Designing a minibinder against a type III secretion protein of the SsaH family

The target was an SsaH family type III secretion system protein from Shewanellaceae.

Target sequence: MKSSDKQLLVEIAIAASNHGLYKQAYALLTIFPQLIEDEEDRRICTSLIYFGLNEPAKALRELSLCYSDMAQGLRFLFSGAGPLEGRNELIRQMLTGEANGHSISK

Starting binder sequence: VKLTPKQLLNLVDNVFFYQILDEQIEEVKEKLKEVEDEEKREFLEELLENLKEFKKRNKKRAKKFDKKAEDFLGN

Computed backbone of the complex, before any changes:
């Protein structure tokens, strides 16, 4: 399978999850080891799928095995009970390059 | 495949846009109705503005992403 086909299948899995196409999303999850080689990247993408399918506990379990700043930010987003300050920092960074100085540390 | 940091961020942004963003906007609006502390109000107002800006900036990207998936999954 070509690298461009693997990338497309990952994107399709995310889109399927976002739109509640759970059969398609779960089927694509079974082949994720063939699609995504880096373990942490794979766990992050798997967590995105689980979250879209309303499986936040499974999403958080995948993220607990990750160490990147992105994985930490996603734990704030997916917990729903996390501090709003952590979510604001991630949102600010996703807006790219805007530092407004209101990242509240608690 | 090896995802670049930008590719991974784009996937995260797409999930946030569809799954979390509107709920977060409504939660912040509800909290603003109850807040009395001026410093917390300023934080919540800034967060709300950031969420609205994210929604505006990501709408085109989200539609483009979905169109690609729709073409593959059977239109």
């Amino acid at each position: 399978m070509k690298s461009s086909d693997k990338q497309l299948l990952v994107e399709i899995a995310i889109a399927a999850s976002n739109h509640g196409l759970y059969k398609q999303a779960y089927a694509l999850l079974t082949i994720f080891p063939q699609l995504i080689e880096d373990e942490e990247d794979r766990r992050i993408c798997t967590s995105l799928i689980y979250f879209g399918l309303n499986e936040p506990a499974k999403a958080l379990r995948e993220l607990s095995l990750c160490y990147s700043d992105m994985a930490q930010g996603l734990r704030f987003l997916f917990s729903g009970a996390g501090p709003l300050e952590g979510r604001n920092e991630l949102i600010r960074q996703m807006l790219t390059g805007e530092a407004n100085g209101h990242s509240i540390s608690k | 495949v090896k995802l670049t940091p930008k590719q991974l961020l784009n996937l995260v942004d797409n999930v946030f846009f569809y799954q979390i963003l509107d709920e977060q906007i409504e939660e912040v609006k509800e909290k603003l109705k109850e807040v009395e502390d001026e410093e917390k109000r300023e934080f919540l107002e800034e967060l709300l503005e950031n969420l609205k800006e994210f929604k505006k900036r990501n709408k085109k990207r989200a539609k483009k992403f979905d169109k690609k998936a729709e073409d593959f999954l059977g239109n």

All structures and binding outcomes here were predicted by computer, and none was measured in an experiment.

The first variant carried E27W, in helix 1 of the binder, and predicted binding was essentially unchanged. Glu27 had formed a salt bridge with the target's Arg87, whereas tryptophan lay against the target's Leu84, which the binder's Lys31 no longer touched. The new hydrophobic contact may simply have offset what was lost. The starting design was kept.

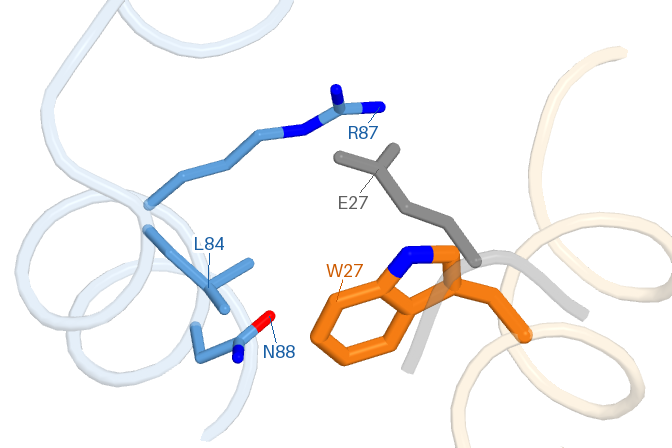
E27W is shown near the target's Leu84, Arg87 and Asn88, with the old side chain in gray, the new one in orange and target residues in blue. These views use one predicted model apiece and draw its polar contacts as dashes; the discussion ignores those that don't recur across predictions.

F54A, in helix 2, scored below the starting design. The phenylalanine ring had covered both Met94 and Leu95 of the target, while alanine reached only Leu95. The binder's Leu9 picked up contacts with the target's Gln93 and Met94, but these apparently could not replace a large hydrophobic side chain.

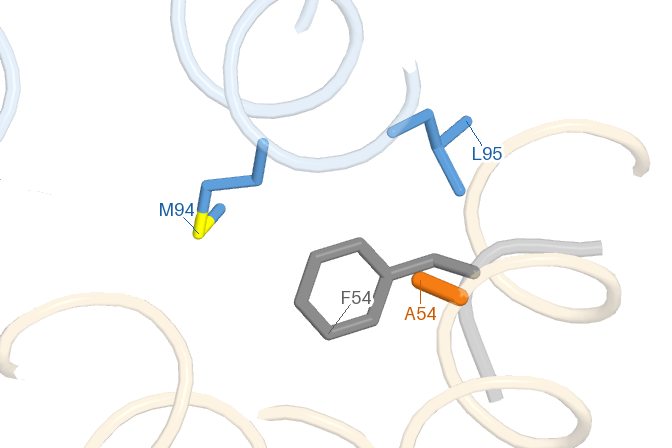
F54A is shown beside the target's Met94 and Leu95.

With K31Q, in helix 1, predicted binding was improved. Lys31 had rested on the target's Leu84, and glutamine instead made a hydrogen bond to the target's Asn88. The binder's Gln24 also gained a bond to that asparagine, along with a contact to the target's Ile91. Amides can both donate and accept hydrogen bonds, which probably made the two glutamines good partners for it. This variant became the best design so far.

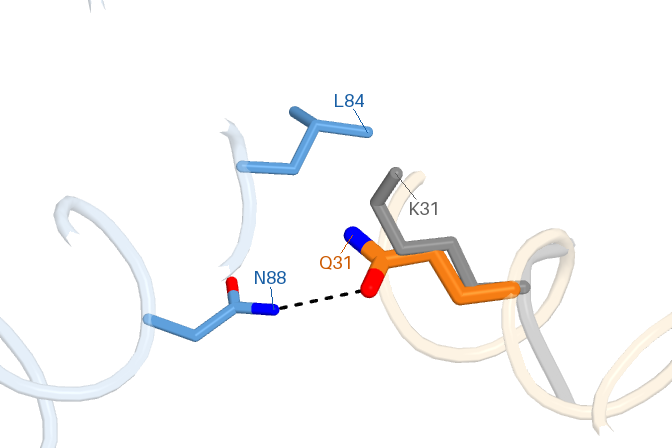
K31Q is shown with the target's Leu84 and Asn88, the earlier binder superimposed on the new pose.

The helix 2 swap L47E gave a poorer predicted binder than the best design so far. Leu47 had nestled against the target's Asn88, Ile91 and Arg92, but glutamate only grazed Asn88 and Arg92, and the binder's Gln31 lost its hydrogen bond. A nearby arginine did not guarantee a salt bridge, and the position seemed to need nonpolar packing more than charge.

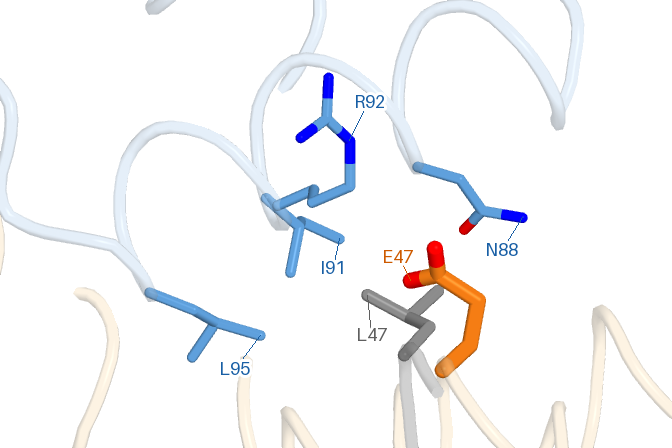
L47E is shown among the target's Asn88, Ile91, Arg92 and Leu95.

N14Y, in helix 1, scored about level with the best design so far. Asn14 had been hydrogen-bonded to the target's Asn18. Tyrosine gave up that bond and spread over the target's Ile14, Ala15 and Asn18, in what looked like an even exchange of a polar contact for broader packing. Asparagine stayed.

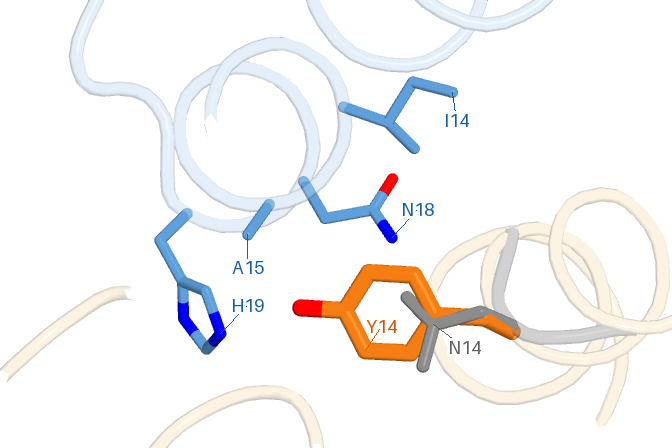
N14Y is shown against the target's Ile14, Ala15, Asn18 and His19.

A69V, in helix 2, also left predicted binding about the same. Alanine had only brushed the target's Ile12 and Ala15, and the larger valine made fuller contact with both. Filling that space brought no evident benefit, so the swap was not carried forward.

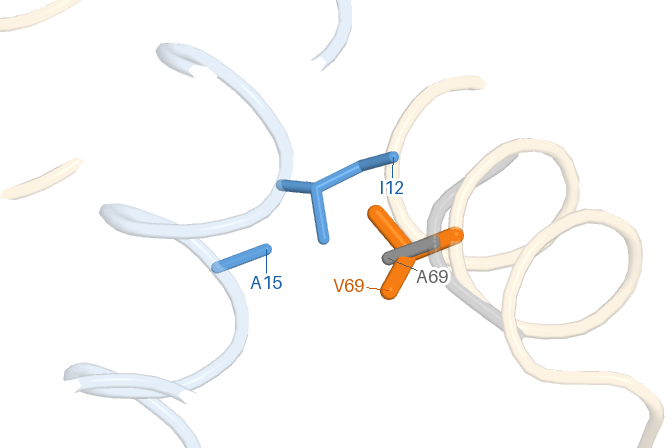
A69V is shown next to the target's Ile12 and Ala15.

The variant with I20W, in helix 1, was inferior by the score. Ile20 had leaned on the target's Phe51, while tryptophan met the target's Leu77 instead. Although helix 2 gained some contacts, the binder's Gln24 and Gln31 both lost their hydrogen bonds to the target's Asn88. The bulky ring may have disturbed the fit farther along helix 1.

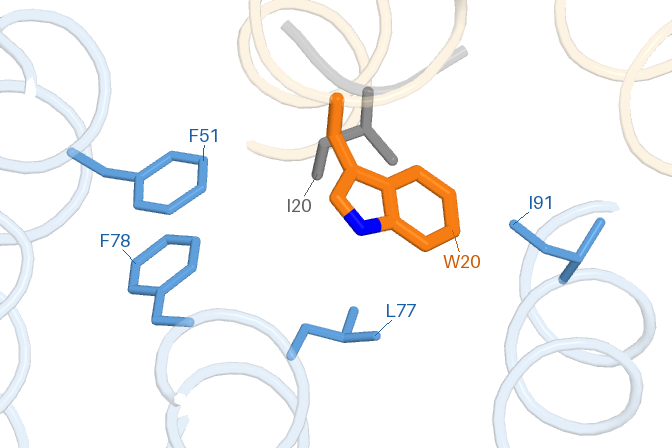
I20W is shown with the target's Phe51, Leu77, Phe78 and Ile91.

V1M, in the loop at the binder's amino terminus, scored above the best design so far. Like valine, methionine touched the target's Lys6 and Gln7 and made backbone hydrogen bonds with its Leu35 and Glu37. A longer, more flexible side chain might have fitted this surface more comfortably, but the contacts did not explain the gain. The swap was carried forward alongside K31Q.

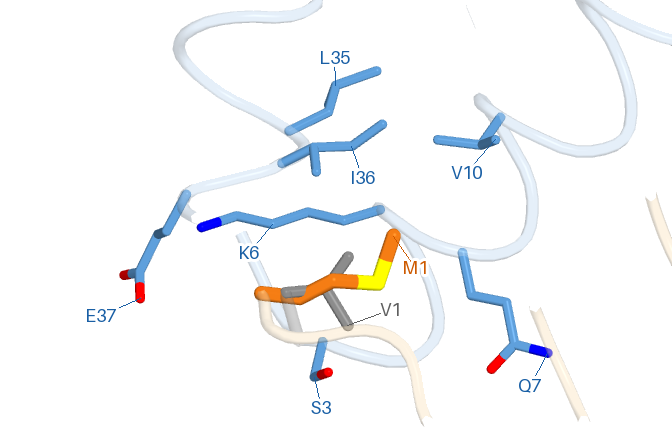
V1M is shown with nearby target residues, including Lys6, Gln7, Leu35 and Glu37.

Back in helix 1, Q31M reduced predicted binding. Methionine kept the contact that glutamine had with the target's Leu84 but made no hydrogen bond to the target's Asn88, and the binder's Gln24 lost its bond there too. Since lysine and methionine both reached Leu84 and both scored below glutamine, the amide was probably what mattered.

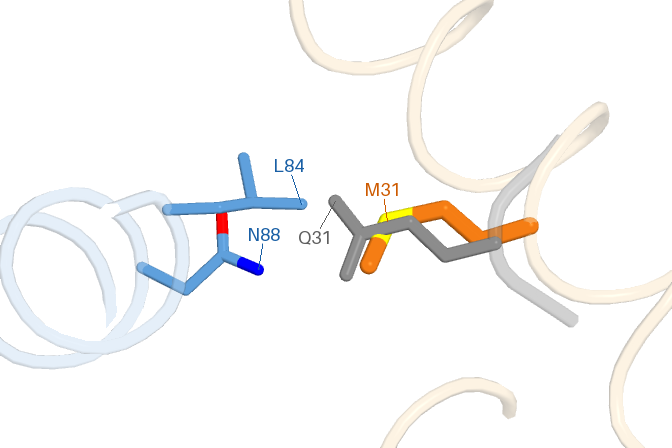
Q31M is shown beside the target's Leu84 and Asn88.

V15N, also in helix 1, made a poorer predicted binder. Val15 had sat against the target's Ile14 and Leu48. Asparagine kept Leu48 and even formed a hydrogen bond to its backbone, but lost Ile14. Burying a polar group in a hydrophobic patch means stripping away its water, and that likely cost more than the new bond returned.

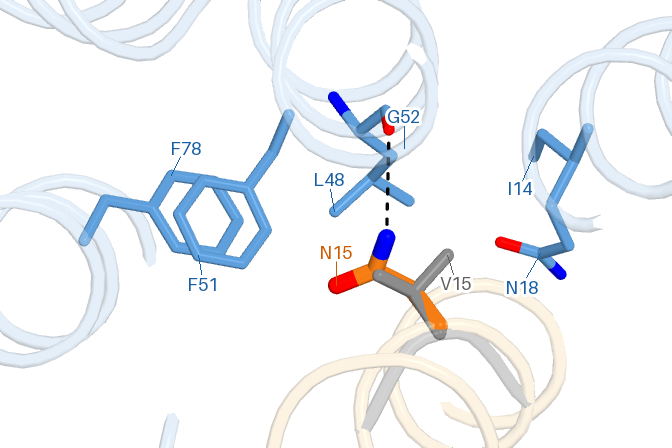
V15N is shown among target residues including Ile14, Leu48, Phe51 and Phe78.

With Y18W, in helix 1, predicted binding was effectively unchanged. Tryptophan lay on the target's Asn18 and His19, just as tyrosine had, suggesting that either aromatic ring could cover this spot. The best design so far kept its tyrosine.

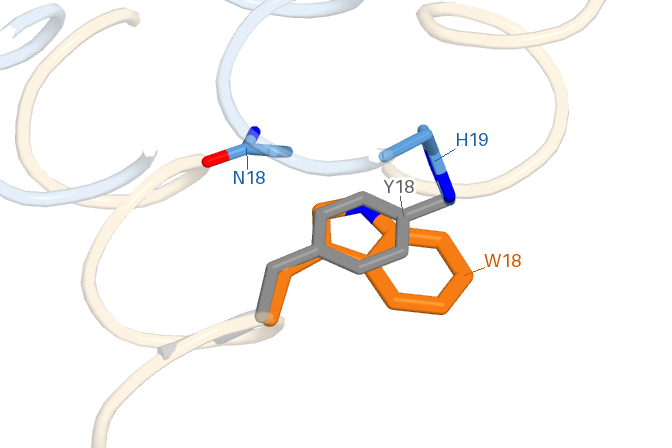
Y18W is shown against the target's Asn18 and His19.

K40R, in helix 2, scored below the best design so far. Both side chains formed a salt bridge with the target's Glu85, so the local contact offered no explanation. Elsewhere, the binder's Gln24 let go of the target's Asn88 and Ile91, and the binder's Gln31 left the target's Leu84. Accommodating the larger charged group may have unsettled these neighbors.

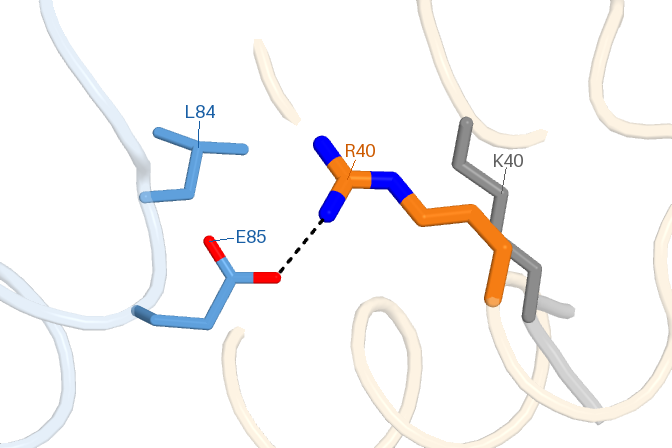
K40R is shown with the target's Leu84 and Glu85, the earlier binder overlaid on the new pose.

The helix 1 swap Q19K was neither superior nor inferior by the score. Gln19 had made hydrogen bonds to the side chain and backbone of the target's Asn18. Lysine bonded to the backbone of the target's Gly52 instead, and both residues lay along its Phe51 and Gly52. A long side chain with a polar tip seemed to serve either way, and glutamine was retained.

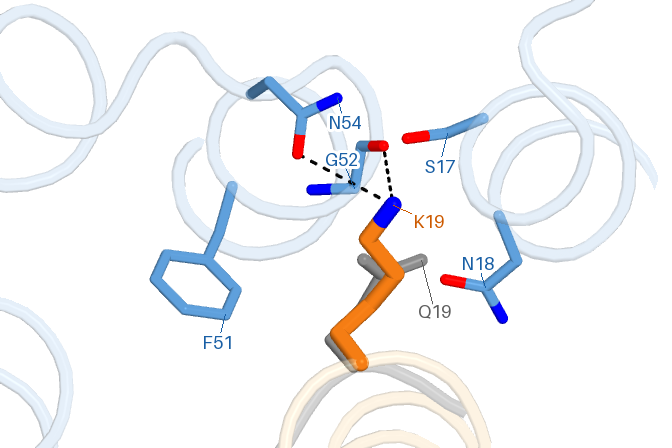
Q19K is shown near the target's Ser17, Asn18, Phe51, Gly52 and Asn54.

F54I, in helix 2, greatly reduced predicted binding. Isoleucine kept phenylalanine's contact with the target's Leu95 and added one with its Arg92, yet the binder's Gln24, Gln31 and Phe43 all lost interactions with the target's Asn88. Taken with the alanine variant, this suggested that being hydrophobic was not enough here, and that the size or flat shape of the ring supported the surrounding fit.

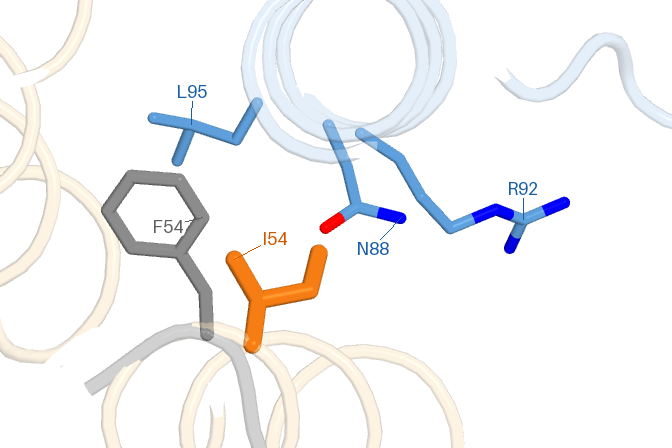
F54I is shown with the target's Asn88, Arg92 and Leu95, the earlier binder superimposed on the new pose.

A variant combining D13T in helix 1 with L51K in helix 2 scored far below the best design so far. Asp13 had lacked a consistent partner, and threonine reached the target's Leu95. Leu51 had touched that same leucine, while lysine found no lasting contact. The binder shifted on the target, and its Gln19 and Ile20 lost interactions. Putting a charge in place of a packing leucine was a plausible cause, but neither swap was tested alone.

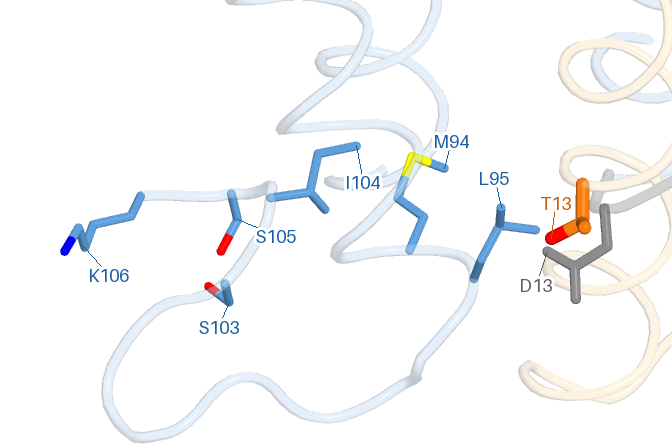
D13T is shown near target residues including Met94, Leu95 and Ile104.

L8Y and F16W, made together in helix 1, gave a much poorer predicted binder. Tyr8 kept leucine's contacts with the target's Ile44 and Met70 and added a hydrogen bond to its Asp41. Trp16 kept phenylalanine's contact with the target's Ile91 and added its Leu77. However, the binder's Met1 and Gln31 lost hydrogen bonds to the target's Glu37 and Asn88, respectively. Extra bulk may have strained the wider interface, though the effects of the two swaps could not be separated.

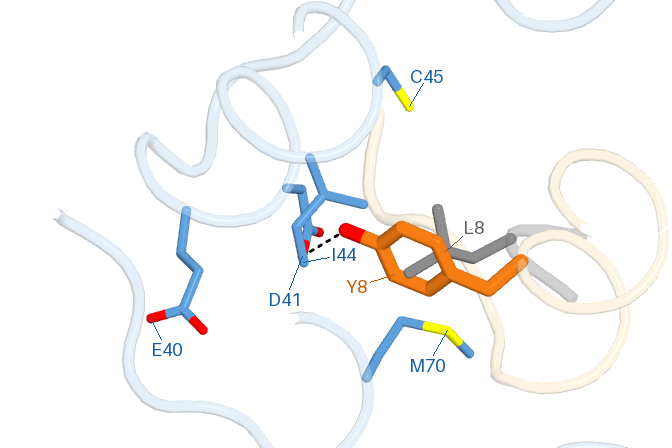
L8Y is shown with the target's Glu40, Asp41, Ile44, Cys45 and Met70.

Q7Y, in helix 1, left predicted binding much as it was. The binder's glutamine had been hydrogen-bonded to the target's own Gln7. Tyrosine still touched that residue but bonded to the target's Glu11. One polar partner apparently did as well as the other, and the swap was set aside.

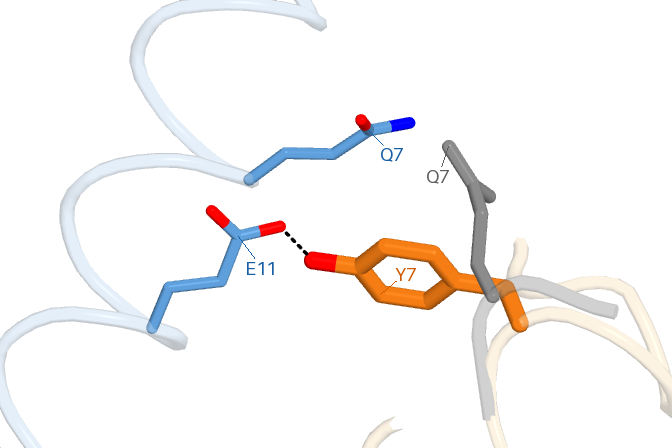
Q7Y is shown beside the target's Gln7 and Glu11.

Pairing L3I in the opening loop with D13P in helix 1 was far inferior by the score. Beforehand, Leu3 had only skimmed the target's Asp41 and Cys45, and Asp13 had held no stable contact. The variant could not be placed reliably on the target, so its contacts were unknown. Proline lacks the backbone amide hydrogen that a helix relies on and may have disrupted helix 1, but a contribution from L3I could not be excluded.

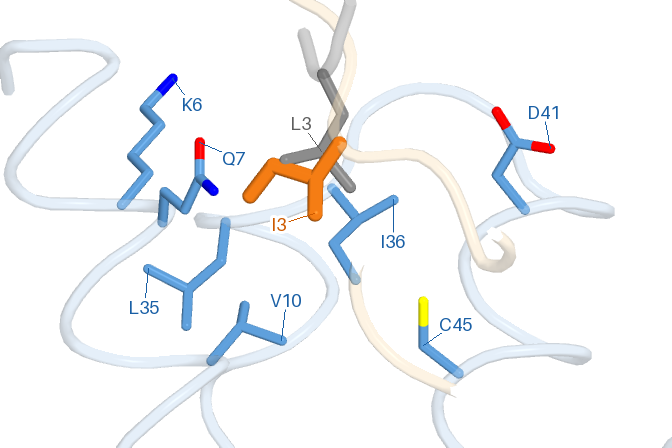
L3I is shown among target residues including Val10, Ile36, Asp41 and Cys45.

L9Q in helix 1, together with F65I in helix 2, improved predicted binding. Leu9 had made only glancing contact with the target's Met70, whereas glutamine settled against both Met70 and the target's Ile104. Phe65 had rested on the target's Glu11, and isoleucine only lightly met its Glu11 and Ala15. The added reach of Gln9 may have helped, as might removing a ring from beside a charge, but neither swap could be credited alone. Both were kept.

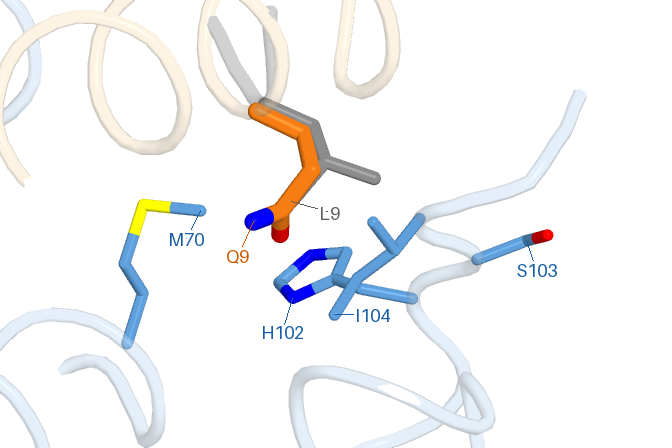
L9Q is shown with the target's Met70, His102, Ser103 and Ile104.

That variant was the best overall. It carried V1M, L9Q, K31Q and F65I, scored far above the starting design, and had a confidently predicted interface.

Final binder sequence: MKLTPKQLQNLVDNVFFYQILDEQIEEVKEQLKEVEDEEKREFLEELLENLKEFKKRNKKRAKKIDKKAEDFLGN

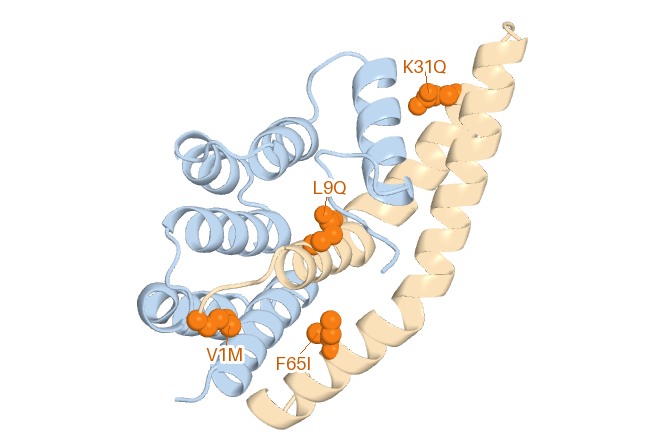
The whole final complex is shown with the target in pale blue, the binder in pale orange and the side chains that differ from the start as orange spheres.

Taken together, the predictions favored a binder with a closely fitted hydrophobic face. In helix 1, Leu8, Val12, Val15, Phe16 and Ile20 covered a target surface that included Ile44, Leu48, Phe51, Met70 and Ile91. In helix 2, Leu47, Leu51 and the ring of Phe54 followed the target helix from Asn88 to Leu95. Beside that face, the predictions favored glutamine at binder position 31, sharing the target's Asn88 with the binder's Gln24, and lysine over arginine at position 40, opposite the target's Glu85. They also preferred methionine at the binder's first position, and its Gln9 and Ile65 as a pair.

Binder positions 7, 14, 18, 19, 27 and 69 each tolerated the one alternative tried, without gain. The predictions argued against a polar residue at 15, an acid at 47, tryptophan at 20 and removing the ring at 54. On the less direct evidence of paired swaps, they also discouraged extra bulk at 8 and 16, a charge at 51 and proline within helix 1. Several poorer predicted binders gained local contacts while losing hydrogen bonds to the target's Asn88, so the predictions favored preserving those bonds over simply touching more of the target.